# Recognition of a Ruminococcus UPF0122 protein by a helical minibinder

The surface covered by the binder lay near the N-terminal end of its target, the UPF0122 protein DXB92_02580 from Ruminococcus. It comprised helical segments and a short connecting loop, where nonpolar side chains sat among mostly acidic neighbours.

Target sequence: MSKDLRFAMLLDCYGEFLTPHQYRLTELYYCADLSLSEIAEIVGITRQGVRDGIKRGEQILQEMEDKLQFAARFNALRENYSAIASTLQSIQTQTADQPQVQTACREAMEAVHHGLELL

Starting binder, 86 residues: SLLELFEEFRPLRIEGYKLLDQNGGSPEARHRIRAIMDRIMAVRAESEEADPDDVERNEEFAAQVRELIELMREFIADMEELRRRQ

Predicted structure:
């Protein structure tokens, strides 16, 4: 319940650097939102083994993010695009009777959507 | 109730992830179950912040959770079918 949702995003960025076992445990914990006991039952190992595997997965994910910052960069770009989109919508609302401004905002919005697709 | 719907969903996520593992966890299947999980978590978060007396809003949450239950049951059925063919 008080899980750091950041690790679900880090798993999306760097999950290929985990062993299949670490990936499975970390996915069940952060993406499926299961308890350690539930995961232990599913995987067929001890609760402590689940905790240790998740801890190791977290360490690898955090190490990769410390070096590469891909998740932080993607989030910053997404926030930037969202802010641009909000500004464009505000301009459109304020300039409904100016067709050339409306066209420019639509073209800019297409560029924003394209940029979001690349992330 | 909304609480009862969340409790109905809870075991489905366990079954869905078990079947995903048993079928080799294709990128398409993983994306599909992850999308369902992202949506249910968002509804849960929004419903916890909503006014409990706002009947219309809470019925909207319930409708979303019912849809997600159906989507997860469809996912489970599809994974069971795929497993039988292997």
């Amino acid at each position: 319940m008080s899980k750091d949702l950041r690790f679900a995003m880090l798993l999306d960025c760097y999950g290929e650097f985990l062993t299949p076992h670490q990936y499975r445990l970390t996915e069940l914990y952060y993406c499926a939102d299961l308890s350690l006991s539930e995961i232990a039952e599913i995987v067929g190992i001890t609760r402590q083994g689940v905790r240790d595997g998740i801890k190791r997965g977290e360490q690898i994910l955090q190490e990769m993010e410390d070096k590469l910052q891909f998740a932080a960069r993607f989030n910053a770009l997404r926030e930037n695009y969202s802010a641009i989109a909000s500004t464009l919508q505000s301009i459109q609302t304020q300039t409904a009777d100016q067709p050339q401004v409306q066209t420019a905002c639509r073209e800019a919005m297409e560029a924003v959507h394209h940029g979001l697709e690349l992330l | 109730s909304l609480l009862e719907l969340f409790e109905e969903f809870r075991p489905l996520r366990i079954e869905g992830y078990k079947l995903l593992d048993q079928n080799g966890g294709s990128p398409e299947a993983r994306h599909r179950i992850r999308a369902i999980m992202d949506r249910i978590m968002a509804v849960r978060a929004e419903s916890e912040e909503a006014d409990p007396d706002d009947v219309e809003r809470n019925e909207e949450f319930a409708a979303q959770v019912r849809e997600l239950i159906e989507l997860m049951r469809e996912f489970i059925a599809d994974m069971e079918e795929l497993r039988r063919r292997q």

The binder's first helix lay across target residues R24, E27, L28, A32, L34, E38 and I42, while its second reached D12, Y23, E27 and the stretch from C31 to D33. All structures and effects on binding described here came from computational prediction, not from laboratory experiments. Every mutation was made in the binder, and each variant was compared with the parent sequence, the best design up to that point.

## 1. Variant R13K, I14F

In the binder's first helix, R13 rested against target L34, and I14 touched L34 and I42. Relative to the starting sequence, R13K with I14F made the predicted interaction stronger.

K13 kept the L34 contact, formed a salt bridge with target D33 and donated hydrogen bonds to the backbone of A32 and D33. F14 spread over target I42, E38 and E41, whose glutamate side chains offer nonpolar stems beneath their charged tips. Better anchoring of the loop and broader coverage could both have helped, but their shares could not be separated. This variant became the parent sequence.

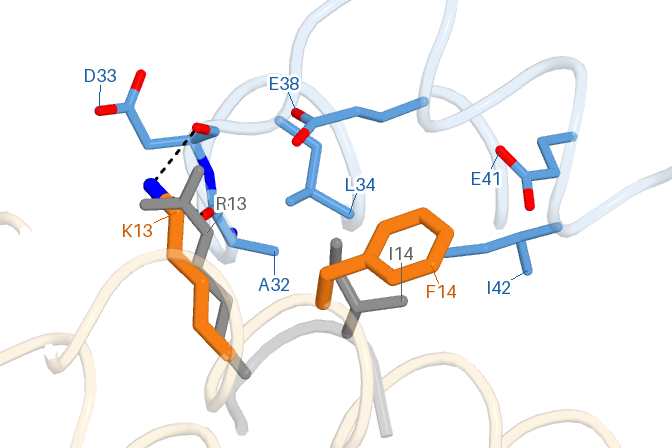
R13K and I14F near target A32, D33, L34, E38, E41 and I42, with old side chains in gray, new ones in orange and target residues in blue. The close-ups each come from a single predicted structure, whose polar contacts are dashed; the text follows the consensus of the predictions, so the two can differ.

## 2. Variant K18W

Binder K18, one helical turn beyond F14, leaned on target I42. Once the binder took on K18W, its predicted engagement was severely impaired.

No reliable bound arrangement emerged, so the contacts offered no explanation. A rigid indole may have fitted poorly where a flexible lysine had lain. K18 was retained.

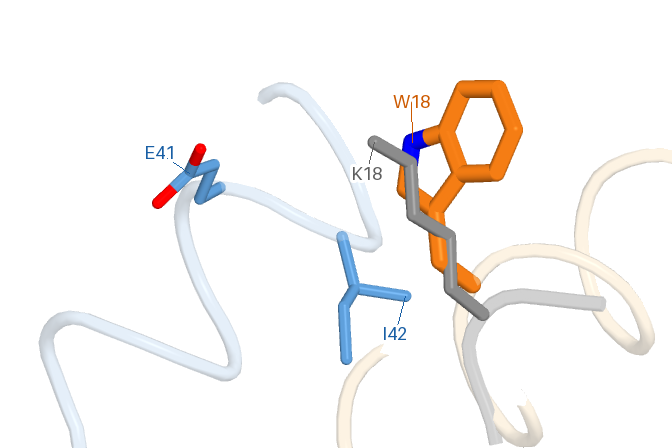
K18W beside target E41 and I42.

## 3. Variant F14H, R34L

Binder F14 covered target E38, E41 and I42, while R34, in the second helix, paired with target D12 and touched C31. Carrying F14H and R34L, the binder was predicted to attach far less firmly.

The complex could not be modelled with confidence. One mutation made a ring more polar and the other removed a positive charge, and either might have been costly. Neither was kept.

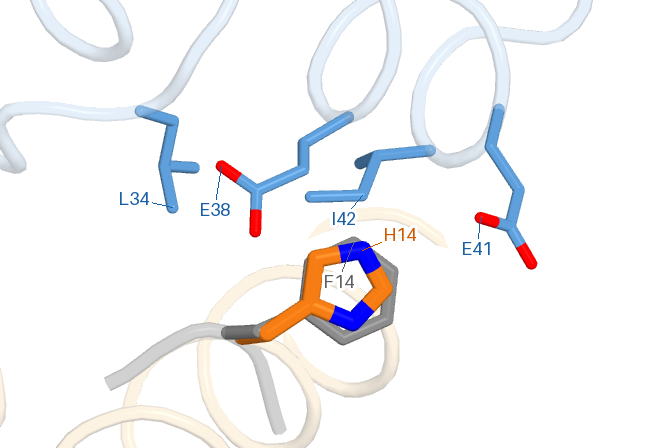
F14H with target L34, E38, E41 and I42.

## 4. Variant D21E, M37L

Binder D21 formed a salt bridge with target R24 and touched I42, and M37 rested on target A32. The modelled grip of the D21E, M37L variant was looser than the parent's.

Both new residues kept their predecessors' partners. Elsewhere, binder K13 lost its salt bridge to target D33, and R30 lost its hold on target E27, which paired with binder R34 instead. These conservative mutations may thus have shifted the fit of their neighbours. The parent sequence stood.

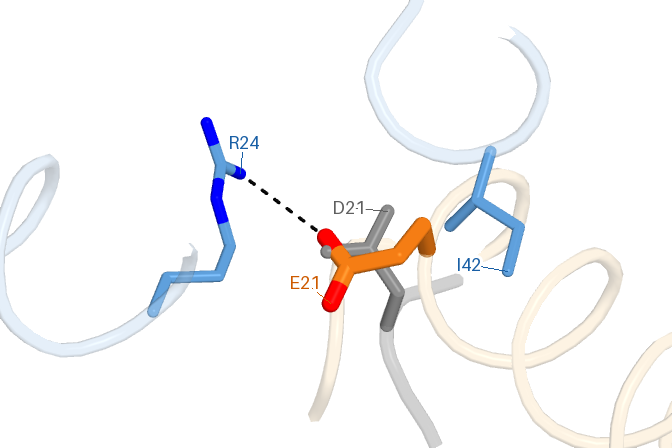
D21E next to target R24 and I42.

## 5. Variant F14D

This mutation replaced only the binder ring lying over target E38, E41 and I42. With F14D, the binder was expected to bind much less tightly.

No dependable structure of the complex was obtained. Aspartate would plausibly cover little of the isoleucine while bringing negative charge toward two glutamates. F14 stayed.

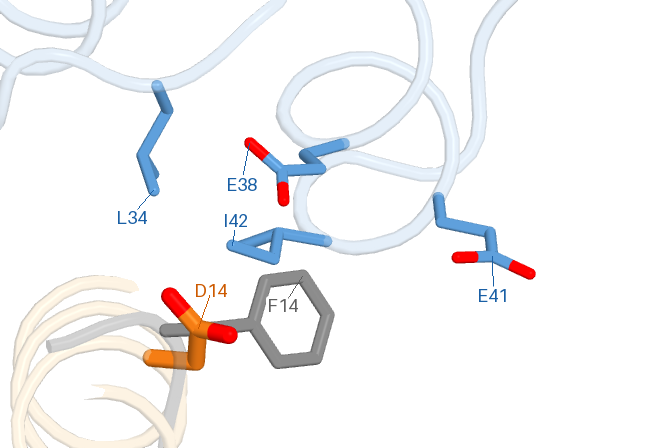
F14D among target L34, E38, E41 and I42.

## 6. Variant F14H

Histidine was next tried alone in place of binder F14, the partner of target E38, E41 and I42. Relative to the parent sequence, F14H made the computed interaction far weaker.

H14 still reached E38 and I42, but no longer E41. A ring as such was evidently insufficient, probably because imidazole is smaller and more polar than phenyl. This mutation alone could have accounted for the loss in variant 3, and it was discarded.

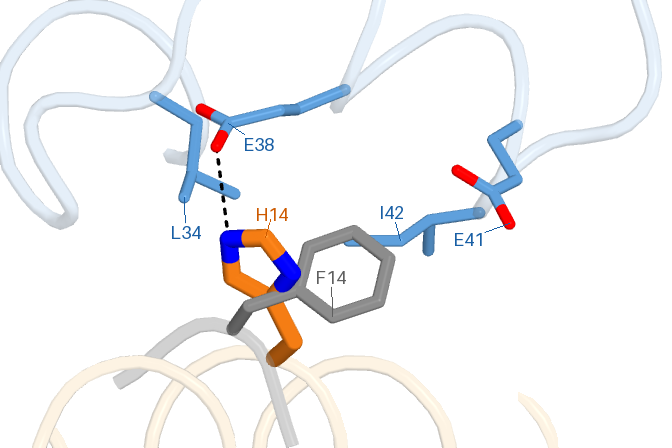
F14H alongside target L34, E38, E41 and I42.

## 7. Variant F14E, D21Y

In the parent, binder F14 spanned target E38, E41 and I42, and D21 met target R24 and I42. When the binder took on F14E and D21Y, its predicted engagement was greatly impaired.

E14 touched only target E38, placing like charges close together, and binder K13 lost its salt bridge to D33. Y21 lay against target R24 and L28 and formed a hydrogen bond with E27. Given the result for F14D, the acid at position 14 was the likelier cause. The pair was not adopted.

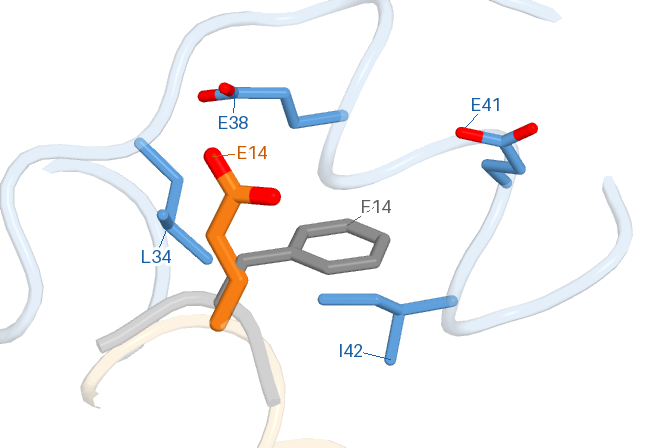
F14E facing target L34, E38, E41 and I42.

## 8. Variant D21Y, M41F

Binder D21 was paired with target R24 and touched I42, while M41, in the second helix, contacted target D33. Carrying D21Y and M41F, the binder was predicted to attach more firmly.

Y21 gave up the salt bridge but nestled against target R24, L28 and I42, with a hydrogen bond to E27. F41 touched target C31 as well as D33. Both rings appeared to widen the contact surface, although neither was tested alone. The result further implicated F14E in the preceding loss, and this variant became the parent sequence.

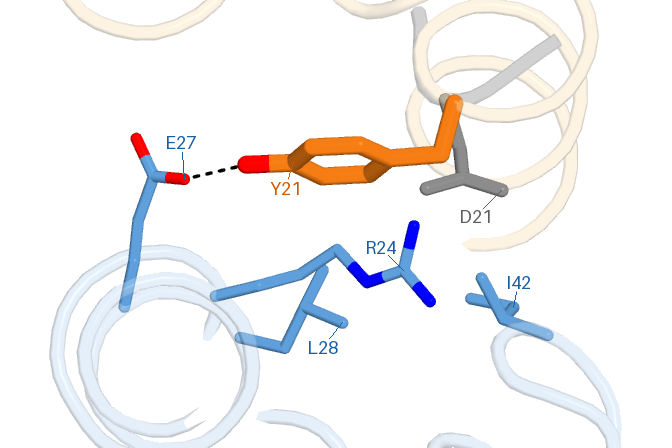
D21Y with target R24, E27, L28 and I42.

## 9. Variant Y17I

Binder Y17, midway along the contact face of the first helix, lay over target L28 and A32. The Y17I variant's predicted grip was much looser than before.

I17 touched target L34 and I42 instead. Salt bridges also disappeared from binder K13 to target D33, from R30 to E27 and from R34 to D12. The short, branched side chain probably could not fill the ring's place, unsettling both helices. Y17 remained in the parent.

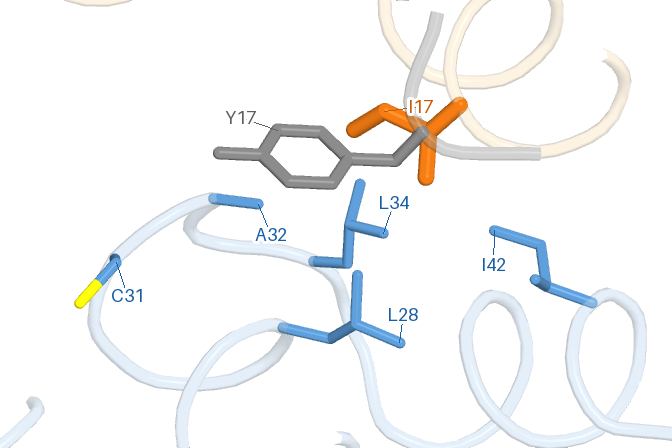
Y17I near target L28, C31, A32, L34 and I42.

## 10. Variant F14H, F41I

Binder F14 covered target E38, E41 and I42, and F41 lay against target C31 and D33. With F14H and F41I, the binder was expected to bind far less tightly.

H14 contacted target L34 and E38, I41 only grazed C31, and binder K18 parted from target I42. Since F14H had been damaging by itself, the cost of F41I remained uncertain. Both were dropped.

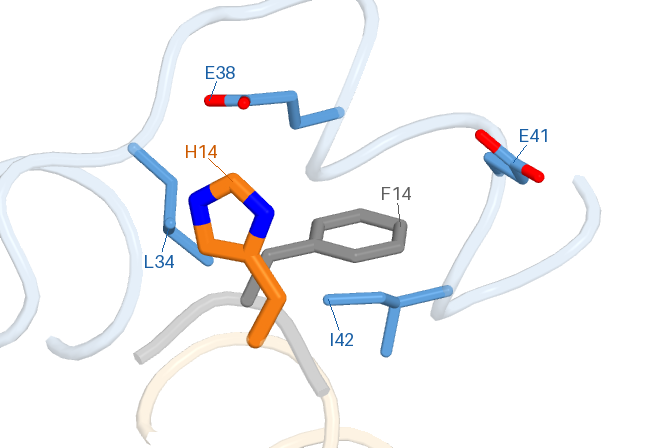
F14H in the vicinity of target L34, E38, E41 and I42.

## 11. Variant Y17W

Binder Y17, in contact with target L28 and A32, was exchanged for tryptophan. Relative to the parent sequence, Y17W made the modelled interaction stronger.

W17 kept both contacts and extended to target E27. Binder R34 gained a salt bridge to E27, while K13 lost its hydrogen bond to the backbone of target A32. Together with Y17I, this suggested that the site suited a broad, flat side chain more than hydrophobicity alone. Y17W entered the parent sequence.

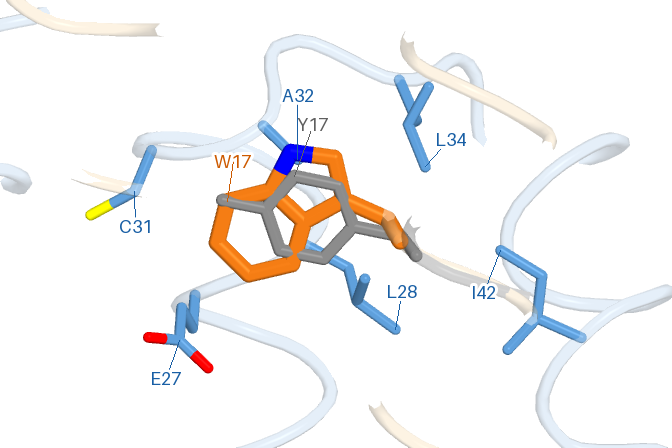
Y17W amid target E27, L28, C31, A32, L34 and I42.

## 12. Variant W17R, F41L

Binder W17 covered target E27, L28 and A32, and F41 touched target C31 and D33. With W17R and F41L in the binder, its computed engagement was severely impaired.

The prediction settled on no trustworthy complex. Two rings had been removed at once, and arginine was perhaps ill suited to the nonpolar L28 and A32 despite the acid nearby. The parent sequence was unchanged.

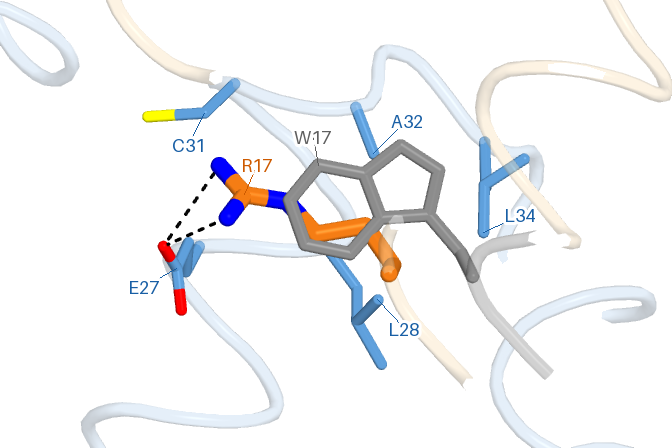
W17R with target E27, L28, C31, A32 and L34.

## 13. Variant F14A, Y21F

In this parent, binder F14 touched target L34, E38, E41 and I42, while Y21 lay along R24 and L28 and donated a hydrogen bond to E27. Carrying F14A and Y21F, the binder was predicted to attach less firmly.

A14 merely brushed target L34, E38 and I42. F21, lacking the hydroxyl, lost the hydrogen bond and touched only R24. Either loss could have contributed, and neither mutation was kept.

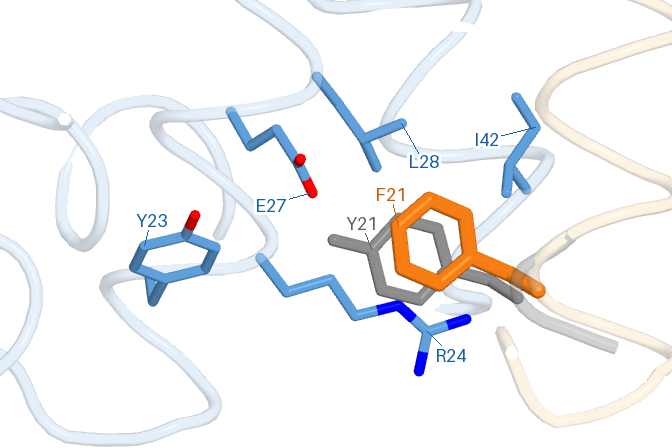
Y21F beside target Y23, R24, E27, L28 and I42.

## 14. Variant R34I

Binder R34 formed salt bridges with target D12 and E27 and rested against C31. The R34I variant's grip was modelled as looser than before.

I34 made only a glancing contact with target E27. The position apparently needed arginine's reach and positive charge to engage the two acids, so R34 was retained.

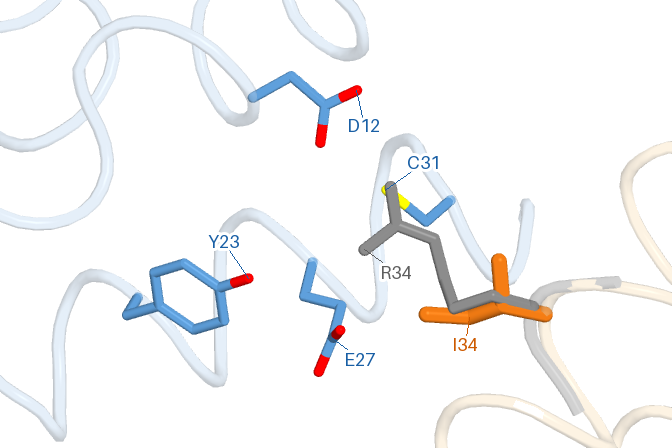
R34I near target D12, Y23, E27 and C31.

## 15. Variant W17H, K18F

Binder W17 spanned target E27, L28 and A32, and its neighbour K18 touched target I42. With W17H and K18F, the binder was expected to bind much less tightly.

H17 contacted target L28, A32 and L34 but not E27, which also lost its salt bridge with binder R30. F18 still touched I42. The smaller ring at 17 and the aromatic replacement of lysine at 18 both echoed earlier losses, so either could have been responsible. The pair was set aside.

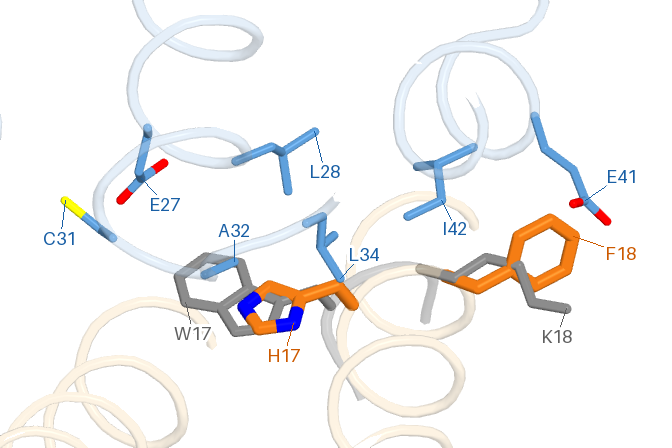
W17H and K18F with target E27, L28, C31, A32, L34, E41 and I42.

## 16. Variant F14V, Y21W

Binder F14 covered target L34, E38, E41 and I42, and Y21 engaged target R24, E27 and L28. Relative to the parent sequence, F14V with Y21W made the predicted interaction weaker.

V14 scarcely reached target L34, E38 and I42. W21, despite its size, touched only R24 and made no hydrogen bond to E27. Reduced coverage at either position could explain the result, and the parent sequence stood.

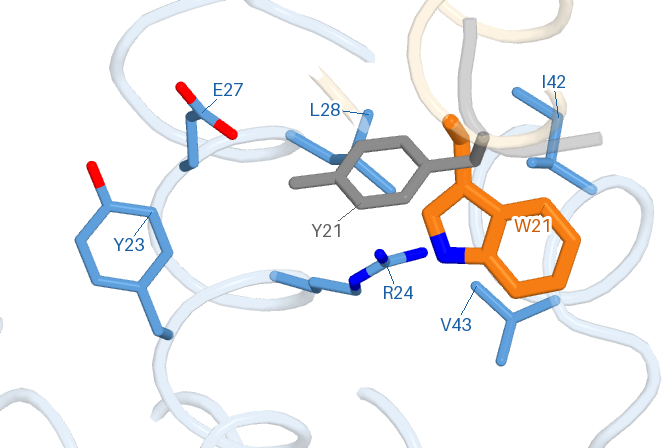
Y21W next to target Y23, R24, E27, L28, I42 and V43.

## The final design and the target's preferences

The best design was variant 11, which carried R13K, I14F, Y17W, D21Y and M41F. Its interface was modelled with confidence, and it was predicted to bind far more strongly than the starting design.

Final binder: SLLELFEEFRPLKFEGWKLLYQNGGSPEARHRIRAIMDRIFAVRAESEEADPDDVERNEEFAAQVRELIELMREFIADMEELRRRQ

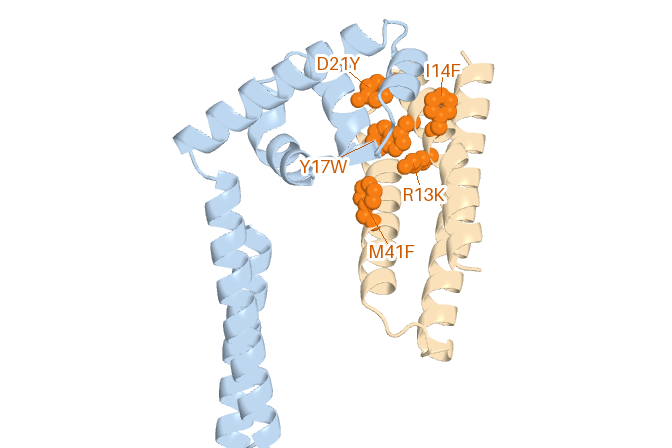
The whole final complex, with the target in pale blue, the binder in pale orange and side chains that differ from the start as orange spheres.

The predictions favored a row of aromatic side chains along the binder's first helix. The firmest evidence was for phenylalanine at 14, over target L34, E38, E41 and I42, and for a large ring at 17, best of all tryptophan, over E27, L28 and A32. Tyrosine at 21 combined contact with target R24 and L28 with a hydrogen bond to E27. In the second helix, phenylalanine at 41 and methionine at 37 covered the target's C31 to D33 stretch. Positions 21, 37 and 41 were only changed in combination, so their individual value was less certain.

Around this core, the predictions favored long, positively charged side chains: binder K13 at target D33, R30 at E27, R34 between D12 and E27, and K18 lying against I42. They disfavored acids or histidine at 14, isoleucine at 17 or 34, and tryptophan at 18. Paired mutations also cautioned against small side chains at 14, arginine or histidine at 17, and rings at 21 that lacked tyrosine's hydroxyl.